# Reading a nanobody interface with a LysR regulator

Our starting design is a nanobody (VHH) that sets all three CDR loops against a largely helical surface of a LysR family transcriptional regulator from Enterobacterales.

Target sequence: MPAVNLRHIEIFHAVMTTGNLIEAARMLYTSQPTVSRELARFEKGLGLQLFVRTRGRLKPTVQGLRLIE

Starting nanobody: QVQLVESGGGLVQAGDSLRLACAASGITRHILEMGWFRQAPGKEREYIARIIVAFGIAYYADSVKGRYTISRDNAKNTAYLQMNSLKPEDTANYYCAALRLNPGSGGFSTSIYWGQGTQVTVSS

Every structure and every shift in binding here comes from computation, not experiment. Numbering is sequential along each chain, and residues are the binder's unless assigned to the target.

In CDR1, L32 lies against target M16, T17 and I68, while E33 hydrogen-bonds to target H13. CDR2 brings F55 to target I9, F12 and L67, and Y59 to target E10. From CDR3, F108 reaches the patch around target M16 and P60. Each mutant is built from, and compared with, the best design so far: the baseline.

## Y59L/G107S

Problem: What happens with Y59L in CDR2 and G107S in CDR3?

Solution: Predicted affinity falls sharply, and no reliable pose emerges. Leucine cannot make tyrosine's hydrogen bond to target E10. Serine may also constrain the loop where G107 grazes target M16 and P60.

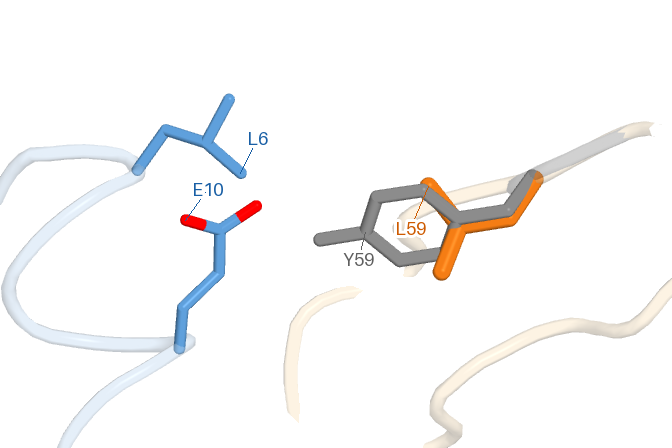
Y59L overlaid on the baseline pose, with the old side chain gray, the new one orange, and target L6 and E10 blue. These views use one predicted model apiece and draw its polar contacts as dashes; a bond that most other predictions lack is treated as absent in the text.

## E33L/L99E

Problem: Suppose CDR1 and CDR3 trade side chains through E33L/L99E. What follows?

Solution: The mutant scores below the baseline, its placement uncertain. L33 cannot hydrogen-bond to target H13, and E99 puts charge where leucine meets target T17. Either could be responsible.

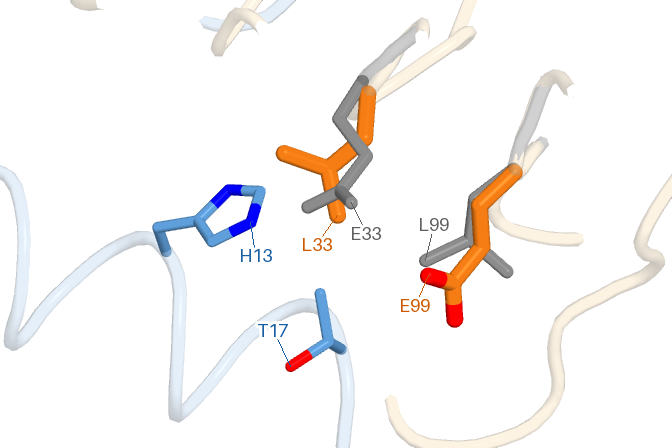
E33L/L99E overlaid on the baseline pose, near target H13 and T17.

## I57W/F108H

Problem: How do the new rings of I57W/F108H fare?

Solution: Predicted affinity decreases greatly, without a dependable pose. Tryptophan may crowd target L6 and I9, which I57 touches. The more polar histidine may poorly suit F108's largely hydrophobic patch.

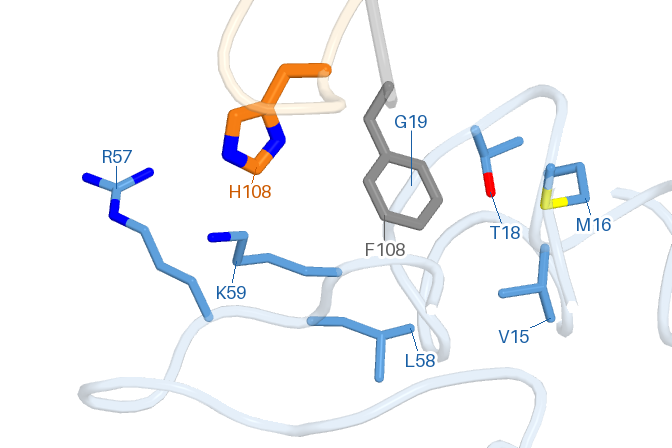
F108H overlaid on the baseline pose, near target V15, M16 and G19.

## L32E/L101F

Problem: What does replacing two leucines, through L32E/L101F, do?

Solution: Predicted affinity falls steeply, and the pose is unresolved. Both leucines contact target I68, so a buried charge at 32 or a bulkier ring at 101 could disrupt that nonpolar contact.

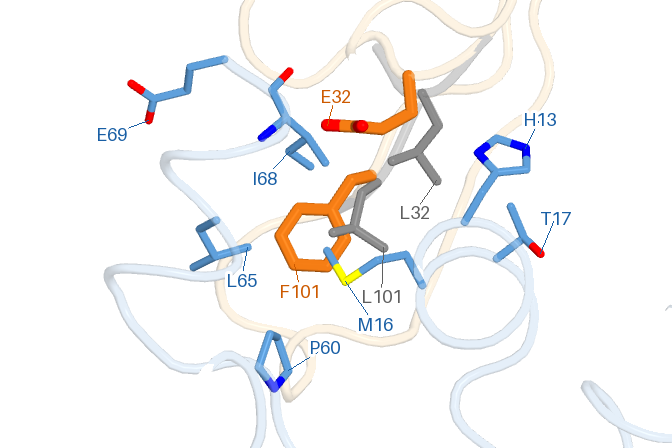
L32E/L101F overlaid on the baseline pose, near target M16, T17 and I68.

## I57V/G104D

Problem: I57V trims CDR2 and G104D adds charge to CDR3. What do you expect?

Solution: Predicted affinity rises, and both replacements enter the baseline. Valine still reaches target L6 and I9, while position 104 has no lasting target contact before or after. These contacts leave the gain unexplained.

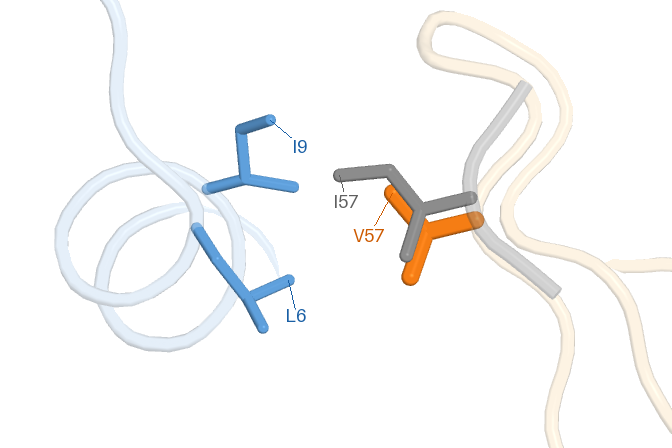
I57V beside target L6 and I9.

## R29Y/F55I

Problem: What comes of R29Y in CDR1 with F55I in CDR2?

Solution: This mutant scores far below the baseline and cannot be placed reliably. R29 only brushes target E69, whereas F55 spans target I9, F12 and L67. Losing that broad ring is a plausible cause, though not isolated.

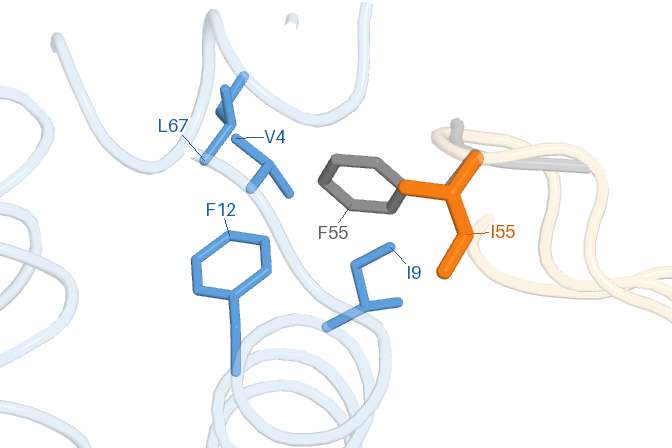
F55I overlaid on the baseline pose, near target I9, F12 and L67.

## A54D/F108E

Problem: How does the interface respond to two acids, A54D/F108E?

Solution: Predicted affinity decreases sharply, leaving no trustworthy pose. A54 rests against target I68, and F108 against target M16, G19, K59 and P60. Stripping water from carboxylates at these mostly nonpolar sites is probably costly.

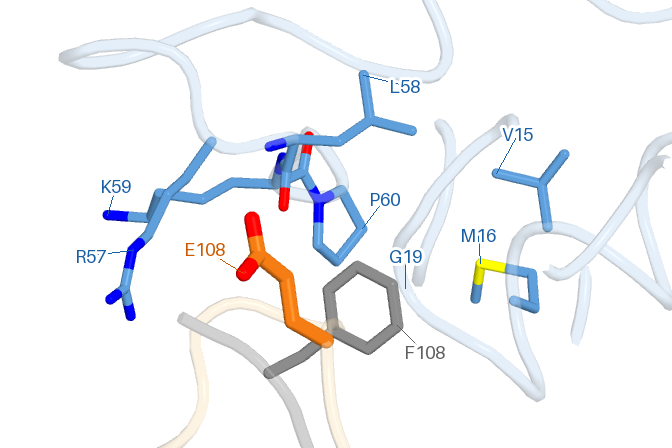
F108E overlaid on the baseline pose, near target M16, K59 and P60.

## L32A/F55M

Problem: L32A/F55M keeps both positions nonpolar. Which way does it go?

Solution: It scores far below the baseline, with an uncertain pose. Alanine lacks leucine's reach toward target M16, T17 and I68, and methionine lacks F55's flat face. Size and shape appear to matter alongside hydrophobicity.

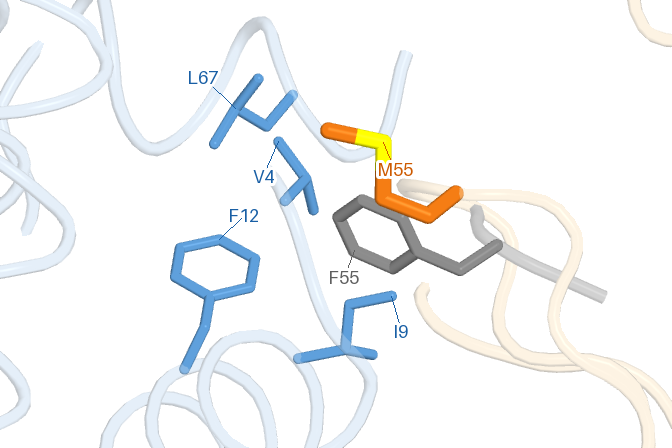
F55M near target I9, F12 and L67.

## E33D/L101I

Problem: What about the conservative pair E33D/L101I?

Solution: Predicted affinity falls a long way. Yet D33 keeps the hydrogen bond to target H13, and I101 touches target M16 as well as I68. L32 loses target I68, but new hydrogen bonds form elsewhere, so the contacts do not explain the fall.

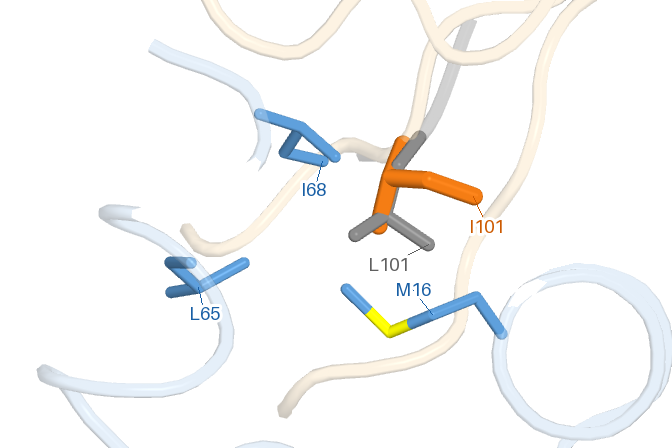
L101I beside target M16, L65 and I68.

## L101M/F108Y

Problem: How does CDR3 respond to L101M/F108Y?

Solution: Predicted affinity increases, making this the baseline. The flexible M101 meets target M16 and P60 instead of I68. Y108 keeps an aromatic ring in the patch and adds a hydrogen bond to the backbone of target M16. Either replacement could supply the gain.

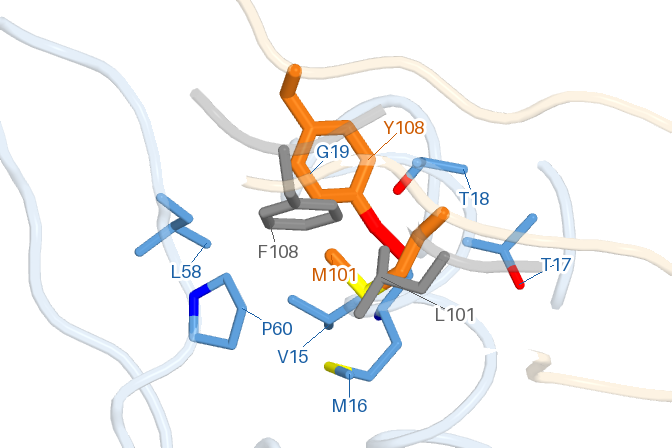
L101M/F108Y beside target M16, T17, G19 and P60.

## D104E/Y108F

Problem: D104E lengthens an acid and Y108F removes a hydroxyl. What results?

Solution: The mutant scores below the baseline. F108 touches target F51 and K59 but gives up the bond to target M16. E104 still makes no stable target contact, though it might alter the loop, so we cannot simply blame the missing hydroxyl.

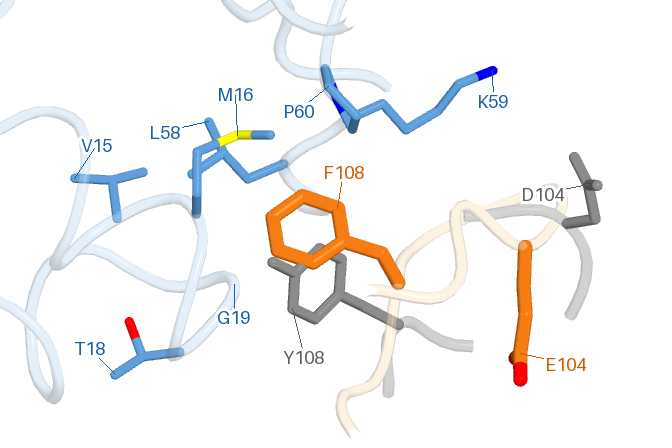
D104E/Y108F, with target M16, G19, K59 and P60.

## A54L/S105E

Problem: Where does A54L in CDR2 with S105E in CDR3 lead?

Solution: Predicted affinity decreases. Position 54 extends from target F12 to I9 and L67 as well, while F55 loses target F42 and L67, suggesting that the neighbours compete for space. E105, like serine, only skims target K59.

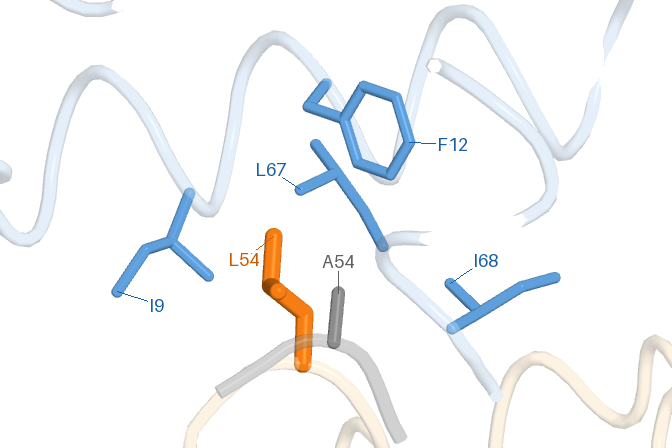
A54L beside target I9, F12 and L67.

## H30Y/Y108F

Problem: What if Y108F is paired with H30Y in CDR1?

Solution: Predicted affinity rises, and both replacements carry forward. Y30 keeps histidine's contacts with target L65 and I68, perhaps covering them better. F108 trades its hydrogen bond for contacts including target V15 and F51. Since Y108F appears in both a gain and a loss, its partner replacement seems to decide the direction.

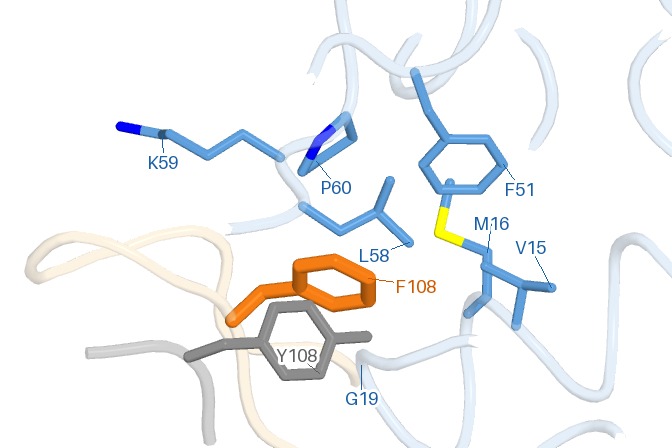
Y108F beside target V15, M16, F51 and P60.

## R50G/A54P

Problem: What does R50G/A54P do in CDR2?

Solution: Predicted affinity falls heavily, and no clear pose remains. R50 has only a glancing contact with target H13, and A54 touches target I68. Glycine loosens a backbone and proline restricts it, so either could reshape the loop.

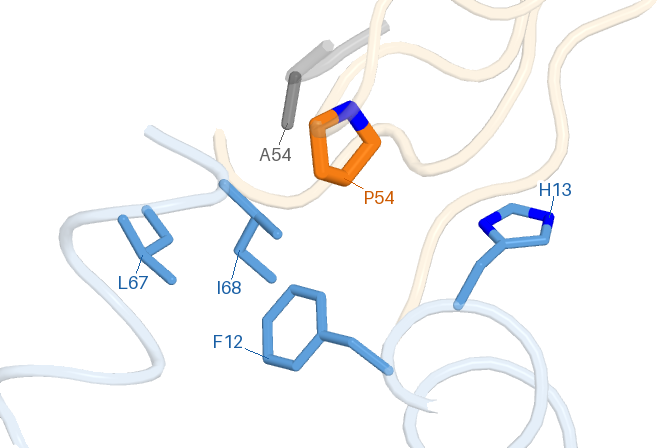
A54P overlaid on the baseline pose, near target F12 and I68.

## Y30M/Y59I

Problem: How does exchanging two tyrosines, through Y30M/Y59I, turn out?

Solution: The mutant scores far below the baseline, without a credible pose. Methionine removes the ring beside target L65 and I68, and isoleucine cannot hydrogen-bond to target E10. Both losses may contribute.

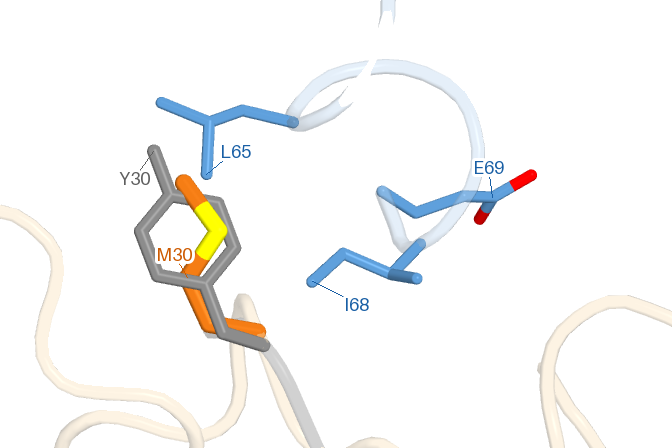
Y30M near target L65, I68 and E69.

## R29H/Y59R

Problem: R29H/Y59R moves a positive charge from CDR1 to CDR2. What is your guess?

Solution: Predicted affinity decreases greatly, even though R59 replaces the hydrogen bond to target E10 with a salt bridge. Position 29 has no persistent target contact either way. Arginine's flexibility and desolvation cost, or shifted CDR2 packing, may outweigh the ion pair.

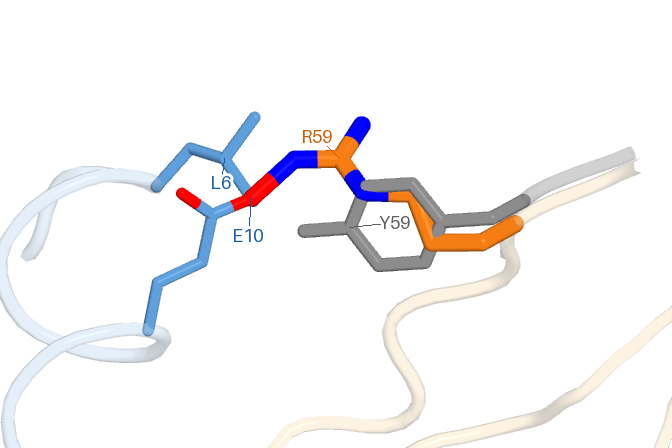
Y59R beside target L6 and E10.

## H30Y/I57V/L101M/G104D

The best design overall carries these four replacements. It scores far above the start, with a confidently predicted interface.

Final sequence: QVQLVESGGGLVQAGDSLRLACAASGITRYILEMGWFRQAPGKEREYIARIIVAFGVAYYADSVKGRYTISRDNAKNTAYLQMNSLKPEDTANYYCAALRMNPDSGGFSTSIYWGQGTQVTVSS

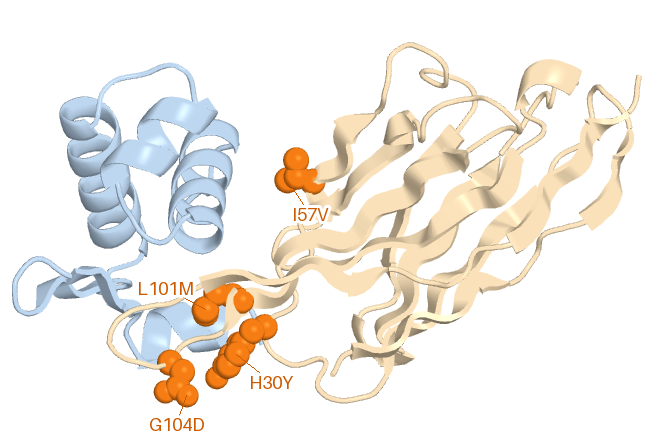
The final complex, with the target pale blue, the binder pale orange, and side chains that differ from the start as orange spheres.

What does this target want? Paired replacements make single-position lessons tentative, but the predictions favor aromatic rings on its nonpolar patches: Y30 at target L65 and I68, F55 at target I9 and F12, and phenylalanine or tyrosine at 108 by target M16 and P60. Around them, they favor hydrophobic L32 and M101 near target I68, with compact A54 and V57. The preferred polar partners are E33 for target H13 and Y59 for target E10.

The predictions argue against acids at 32, 54, 99 or 108, extra bulk at 54 or 57, and new glycine or proline in CDR2. An added contact, even a salt bridge, does not guarantee higher predicted affinity.